# A nanobody against a bacterial cold-shock protein

The nanobody covered a surface of a bacterial cold-shock protein where a short helix, carrying a phenylalanine and a serine, sits among strands and lysine-bearing loops. All structures here were computed, and every gain, loss or lack of change was a prediction rather than a measurement.

Target sequence: MPTGTVKWFDHAKGYGFIHPDDGSADLFAHFSSIVETTDARPLARDDHVQYEVGPGKKGPQANTISVIG

Starting nanobody: QVQLVESGGGLVQAGGSLRLSCAASGRTSSIIAMGWFRQAPGKERDIVAAINLDYNPAYYADSVKGRFTISRDNAKNTVYLQMNSLKPEDTAVYYCNAVRRESGGGPIEESWGQGTQVTVSS

This is the structural model for those sequences.
């Protein structure tokens, strides 16, 4: 499964970006695609996540996002 | 393809309570999350609370934790926002939001309601 690090997540807006571990382009991350986090918060900078990659309106986005570390 | 109708706003004194409702209709089977955003005059629209319909617990903005509760009526595609201990800082237009994705994946789409005014007097 693809993994990466949260680059930033704006909790006021409910979206942010993930930097994939393989060095590919950053992925859009929307709060609705988060299925598991630490505590009841969306994502935070430097969270380690796993996800699926799917199509998005402005390029690929991360889906089924879970915090793993 | 999804219509959202908010209700329950109004004028309330500080310390009071209001309950907002948002009913979704149309292609509701594609909805994966619902939530509430708010926008005060001269400010950007910010998330207040959200719930993923198939996944883990609700999200709340820090400024409302412990005071606001989002809940869902599974049978009616309706979400509620119970707002307690209201403060003048909570004064805003509150918008219902629904996030949709078609089966088989694909881009997310967002739908918004018309908004309902909440005014909290001191």
């Amino acid at each position: 499964m693809p993994t990466g690090t949260v680059k930033w997540f704006d909790h006021a807006k409910g979206y942010g970006f993930i930097h994939p571990d393989d060095g590919s382009a950053d992925l859009f991350a929307h709060f609705s695609s988060i299925v598991e986090t630490t505590d009841a918060r969306p994502l935070a900078r430097d969270d380690h996540v796993q996800y699926e990659v799917g199509p998005g309106k402005k390029g690929p986005q991360a889906n089924t996002i879970s915090v793993i570390g | 393809q999804v219509q959202l109708v908010e209700s329950g706003g109004g004028l309330v004194q500080a310390g009071g309570s209001l309950r907002l409702s948002c009913a979704a209709s149309g292609r509701t089977s594609s909805i994966i999350a619902m939530g509430w955003f708010r926008q005060a005059p001269g400010k950007e629209r910010d998330i207040v609370a959200a719930i993923n319909l198939d996944y883990n617990p609700a999200y709340y903005a820090d400024s409302v934790k412990g005071r606001f509760t989002i809940s869902r009526d599974n049978a009616k595609n309706t979400v509620y926002l119970q707002m307690n201990s209201l403060k003048p800082e909570d004064t805003a237009v509150y918008y219902c939001n629904a996030v949709r994705r078609e089966s088989g994946g694909g881009p997310i789409e967002e739908s918004w309601g018309q908004g309902t005014q909440v005014t909290v007097s001191s």

Numbering is sequential along each chain, with no antibody scheme applied. At the start, the binder's framework met target A12, K13 and F31, while CDR1 lay against S32. CDR2 reached target F31, V35 and P42, and CDR3 ran from H30 to K57. Each candidate was compared with the parent sequence, the best design up to that point.

## Candidate 1

Changing A to L at position 58, in CDR2, left predicted affinity about the same. The alanine had no steady contact, and leucine only grazed target A40, probably burying too little surface to matter. The parent sequence stayed.

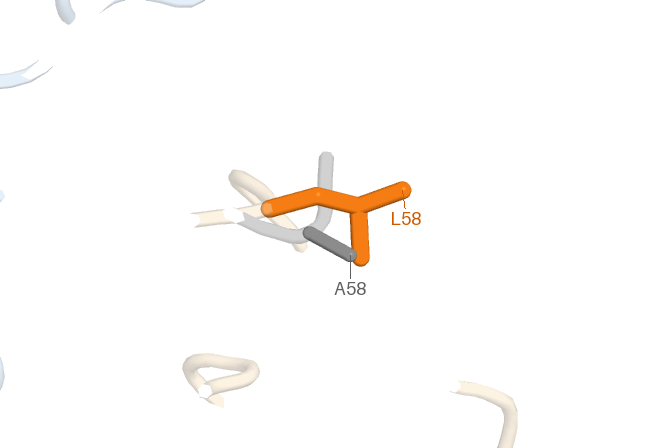
A to L at position 58, with the old side chain gray and the new one orange; target residues, blue in these close-ups, are too distant to be drawn. In every panel, a dashed line is a polar contact in that particular model; the text counts only contacts that most of the models share.

## Candidate 2

I to F at position 108, in CDR3, was predicted to weaken binding and was dropped. Isoleucine had rested against target H30. The variant had no reliable pose, so a poor fit for the larger, rigid ring is only a guess.

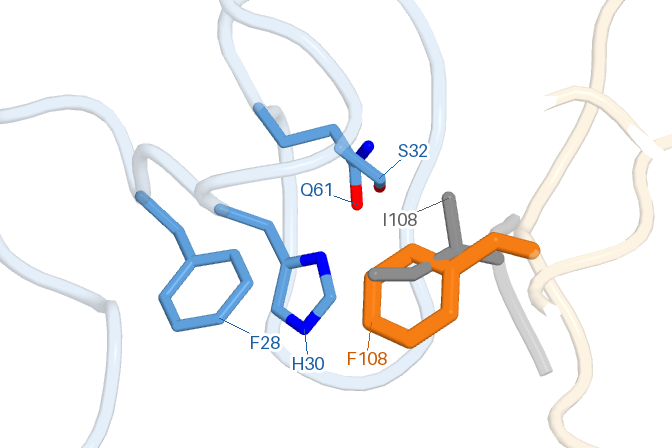
I to F at position 108, with target F28, H30, S32 and Q61.

## Candidate 3

With R to Y at position 101, in CDR3, predicted affinity decreased sharply. Arginine had hydrogen-bonded to target S33 and N63. Tyrosine may lack the flexible reach to replace it, although the variant could not be placed with confidence. Arginine was retained.

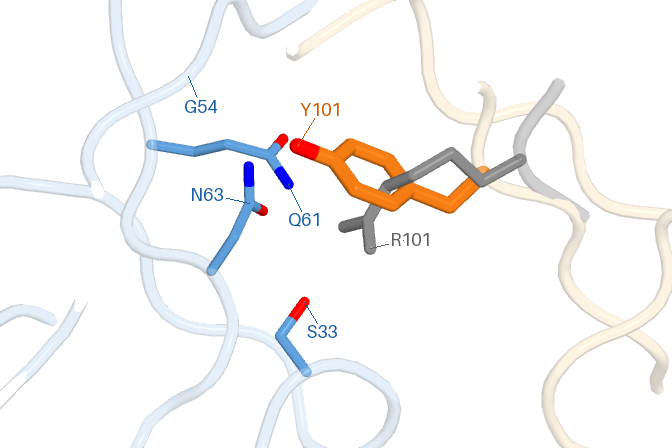
R to Y at position 101, laid onto the earlier design's pose, with target S33, G54, Q61 and N63.

## Candidate 4

This candidate combined P to F at position 57 and Y to F at position 59, both in CDR2, with G to N at position 106 in CDR3. The modelled interface improved, and all three mutations entered the parent sequence.

Proline had made no steady contact, whereas binder F57 lay along target I34, V35, E36, T37 and A40. Binder F59 gave up tyrosine's hydrogen bond to the target H11 backbone, kept P42, and added F31, A40 and R41. Position 106 still only brushed target P55. Burial of the two rings plausibly outweighed the lost polar contact, but this comparison could not divide the credit.

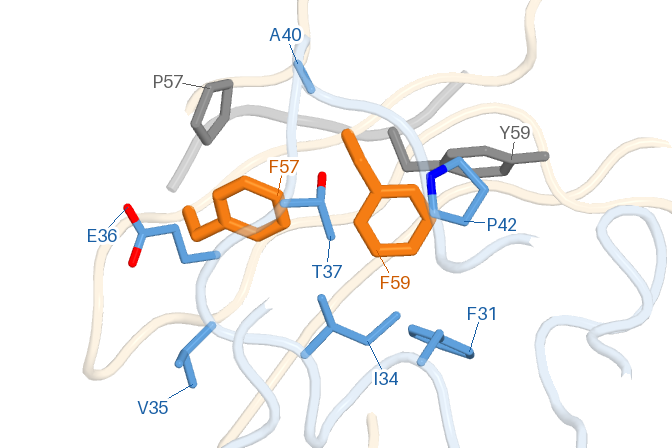
Y to F at position 59 and P to F at position 57, with target F31, I34, V35, E36, T37, A40 and P42.

## Candidate 5

N to S at position 56 and F to Y at position 59, in CDR2, came with I to E at position 108 in CDR3. The set was predicted to diminish binding and was discarded. Neither residue at 56 engaged the target steadily. Binder Y59 traded packing with target F31 for I34, which binder F57 lost. Binder E108 exchanged contact with target H30 for a hydrogen bond to Q61. Either loss of nonpolar contact could have contributed.

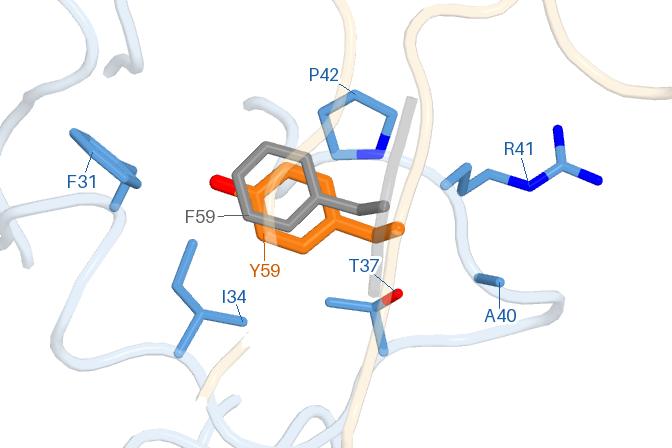
F to Y at position 59, with target F31, I34, T37, A40, R41 and P42.

## Candidate 6

On its own, F to Y at position 59 made the nanobody less likely to bind, by the model. Tyrosine hydrogen-bonded to the target F31 backbone but no longer nestled against that residue, and binder F57 again lost target I34. The only difference was a hydroxyl, suggesting that this largely nonpolar site suits a plain ring better, even when a hydrogen bond is available. Phenylalanine stayed.

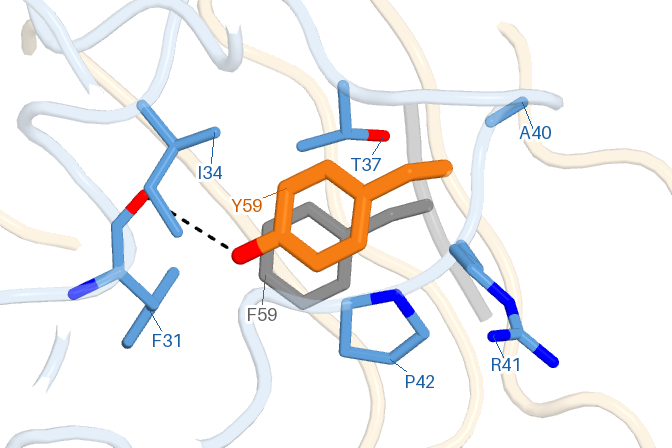
F to Y at position 59, with target F31, I34, T37, A40, R41 and P42.

## Candidate 7

The modelled interface deteriorated severely with A to E at position 33, in CDR1, which was rejected. Alanine had sat against target S32. A longer, charged side chain may not fit there, but no trustworthy pose emerged to check this.

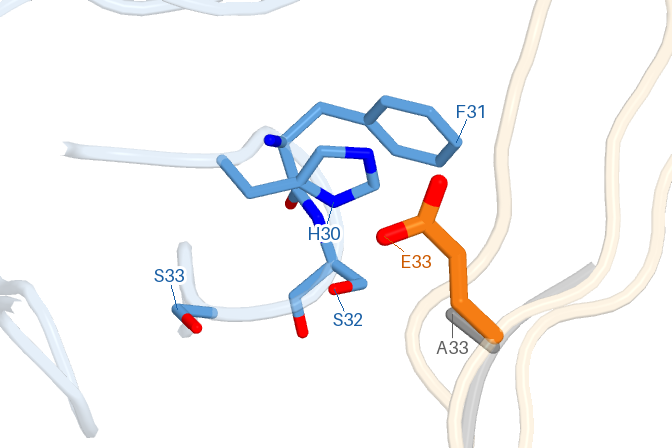
A to E at position 33, laid onto the earlier design's pose, with target H30, F31, S32 and S33.

## Candidate 8

Y to F at position 55, in CDR2, had essentially no effect on predicted binding. Both rings leaned on target V35 and T64, so the hydroxyl appeared dispensable. The parent sequence kept tyrosine.

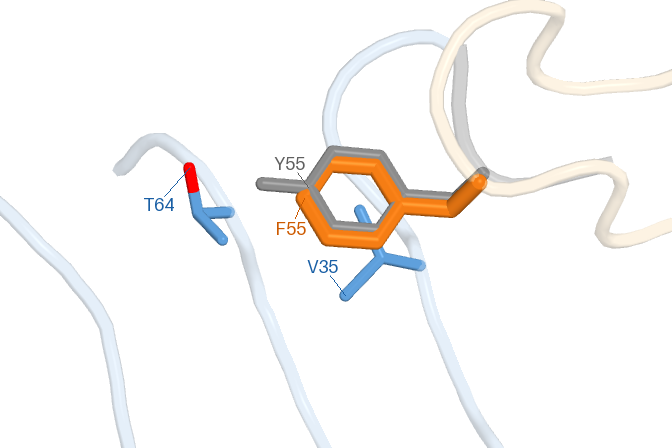
Y to F at position 55, with target V35 and T64.

## Candidate 9

I to L at position 32 in CDR1 was joined by V to F at position 99 and I to L at position 108 in CDR3. Predicted affinity decreased greatly, and none was kept. Binder L32 lost target S32, and L108 left target H30 to skim S32 and S33. Binder F99 retained valine's partners, target H30, F31 and S32. Beta-branched side chains may fit this area better, though the mutations were not separated.

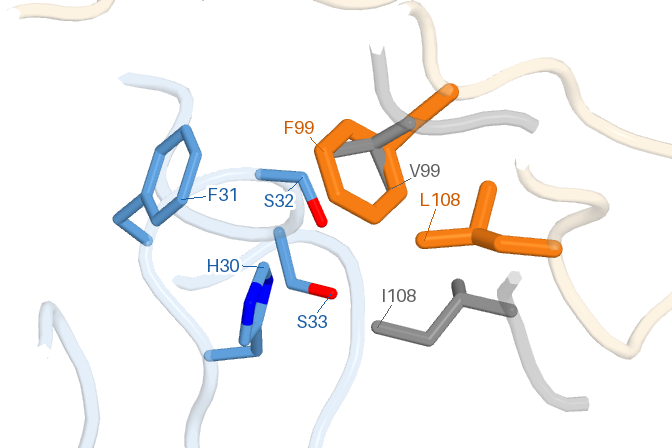
V to F at position 99 and I to L at position 108, with target H30, F31, S32 and S33.

## Candidate 10

E to D at position 109, in CDR3, was predicted to strengthen binding and was carried forward. In the parent sequence, glutamate had only slight contact with target K57, whereas aspartate formed a salt bridge. Binder I47 also gained packing with target H11. The shorter side chain may have positioned its charge better, though the gain need not have come from the bridge alone.

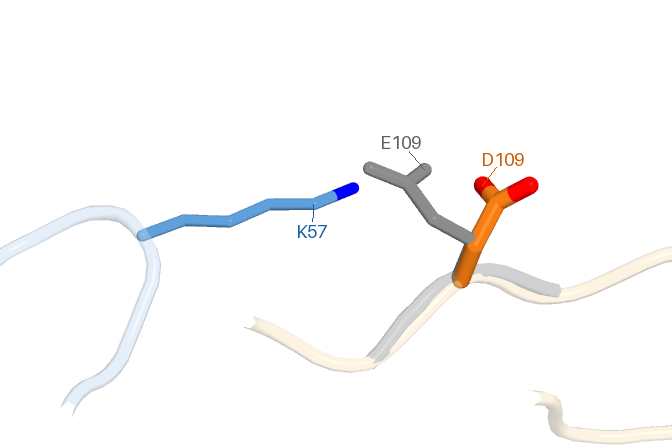
E to D at position 109, with target K57.

## Candidate 11

Mutating V to E at position 99, in CDR3, decreased predicted affinity. Of valine's partners, target H30, F31 and S32, glutamate kept only S32. Binder I108 and E110 also lost target H30. New hydrogen bonds from binder R101 to target S32 and S33 apparently could not offset placing a charge beside these rings. Valine remained.

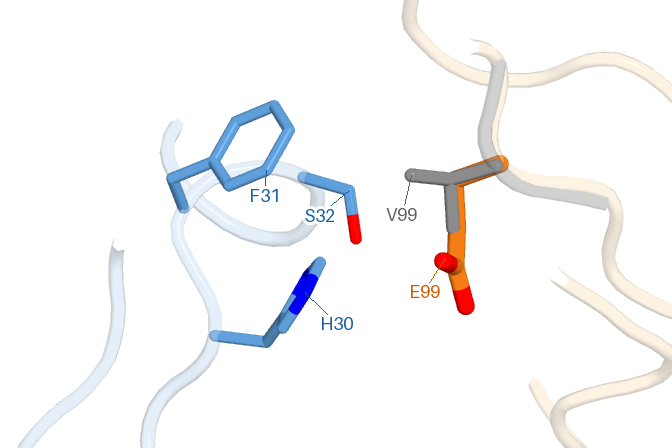
V to E at position 99, with target H30, F31 and S32.

## Candidate 12

CDR2 received Y to S at position 55, F to Y at position 57 and F to I at position 59. Together they were predicted to weaken binding and were set aside. Binder S55 lost target T64, and I59 lost target F31. Binder Y57 gained hydrogen bonds to target T37 and A40 but lost I34. Added polar bonds seemingly did not repay the lost packing.

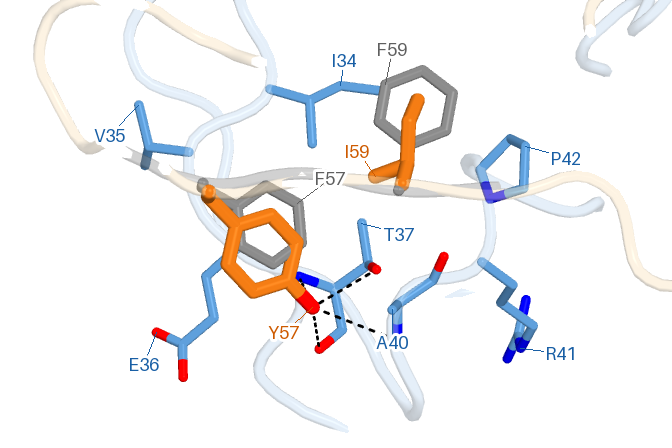
F to Y at position 57 and F to I at position 59, with target I34, V35, E36, T37, A40, R41 and P42.

## Candidate 13

With A to R at position 58 and F to Q at position 59 in CDR2, plus G to W at position 105 in CDR3, the design was far less likely to bind, by the model. Binder R58, like alanine, hardly reached target A40, while W105 settled against target P55. Glutamine made only faint contact with the site F59 had filled, a plausible but unisolated cause. The parent sequence stood.

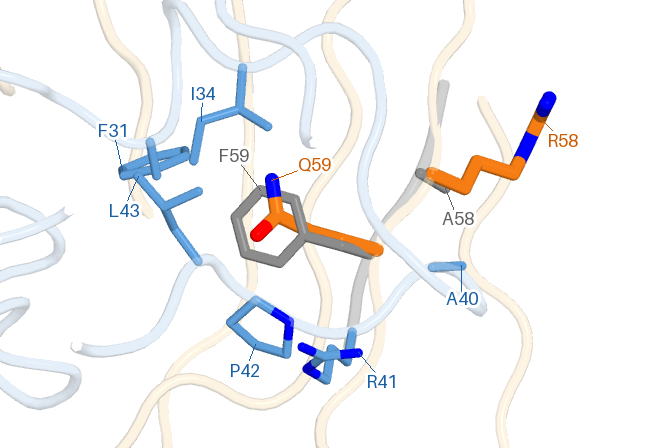
F to Q at position 59 and A to R at position 58, with target F31, I34, A40, R41, P42 and L43.

## Candidate 14

Y to L at position 55 and F to H at position 59 in CDR2 accompanied G to D at position 104 in CDR3. The modelled interface deteriorated steeply, and the set was dropped. Binder L55 lost target T64, and H59 kept only target P42. Glycine had no steady contact, but binder D104 came near the like-charged target E52. Both lost burial and repulsion may have contributed.

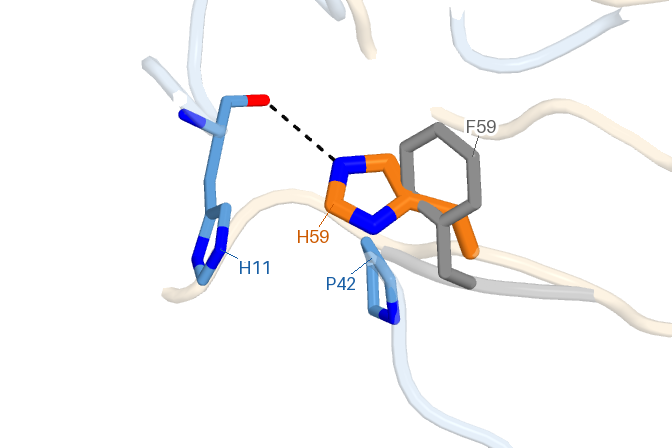
F to H at position 59, with the old binder laid onto the new pose, and target H11 and P42.

## Candidate 15

Y to N at position 55 in CDR2, with P to F at position 107 and D to K at position 109 in CDR3, left predicted affinity roughly level. Binder N55 replaced ring packing with a hydrogen bond to the target V35 backbone. Binder F107 covered target G56 and K57, as proline had, while K109 lost the salt bridge. Either that bridge was not essential or other changes compensated. The parent sequence was kept.

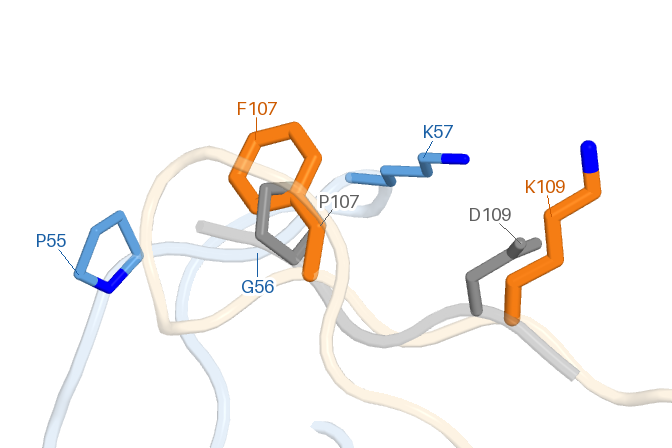
P to F at position 107 and D to K at position 109, with target P55, G56 and K57.

## Candidate 16

M to I at position 34 in CDR1, with G to N at position 104 and P to L at position 107 in CDR3, was predicted to boost binding. All three were adopted. Binder I34 newly grazed target F31, position 104 still had no steady contact, and L107 kept proline's partners, target G56 and K57. Binder N106 now rested on target P55. These small shifts did not clearly explain the gain.

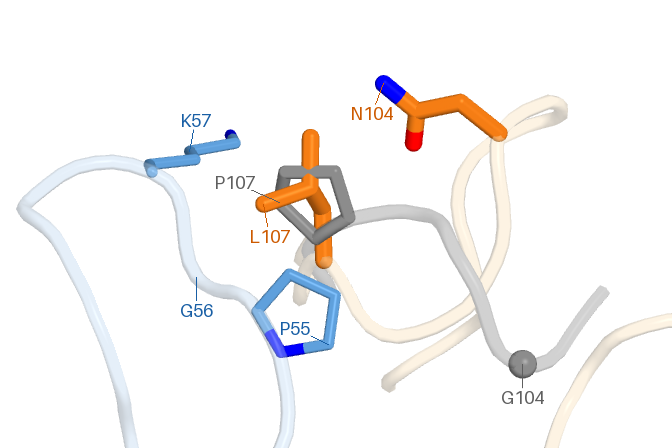
P to L at position 107 and G to N at position 104, with target P55, G56 and K57.

## What this target wants

Candidate 16 was the best overall, with a confidently modelled interface and far higher predicted affinity than the start. It carried binder I34, F57, F59, N104, N106, L107 and D109.

Final sequence: QVQLVESGGGLVQAGGSLRLSCAASGRTSSIIAIGWFRQAPGKERDIVAAINLDYNFAFYADSVKGRFTISRDNAKNTVYLQMNSLKPEDTAVYYCNAVRRESNGNLIDESWGQGTQVTVSS

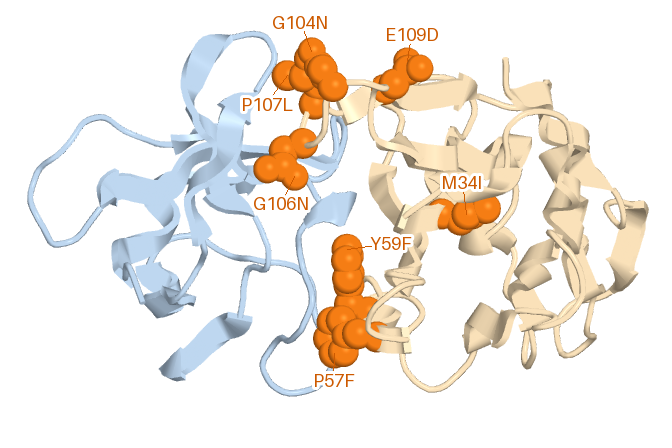
The whole final complex, with the target pale blue, the binder pale orange and side chains that differ from the start as orange spheres.

The predictions favored phenylalanine at binder positions 57 and 59, covering the target from I34 to P42. Support was firmest at 59, where even an added hydroxyl lowered predicted affinity. Around target H30, F31 and S32, they favored compact nonpolar side chains: binder I32, A33, V99 and I108. Framework F37 and I47 also lay against target F31, but were never varied.

In CDR3, the model preferred arginine to tyrosine at 101 and aspartate to glutamate at 109, although the salt bridge to target K57 was not among the final contacts. Positions 55 and 58 tolerated conservative changes.

The predictions argued against glutamate at 33 or 99, phenylalanine at 108 and polar residues at 59. Less certainly, they disfavored an acid near target E52. Repeatedly, new hydrogen bonds did not appear to make up for lost nonpolar packing.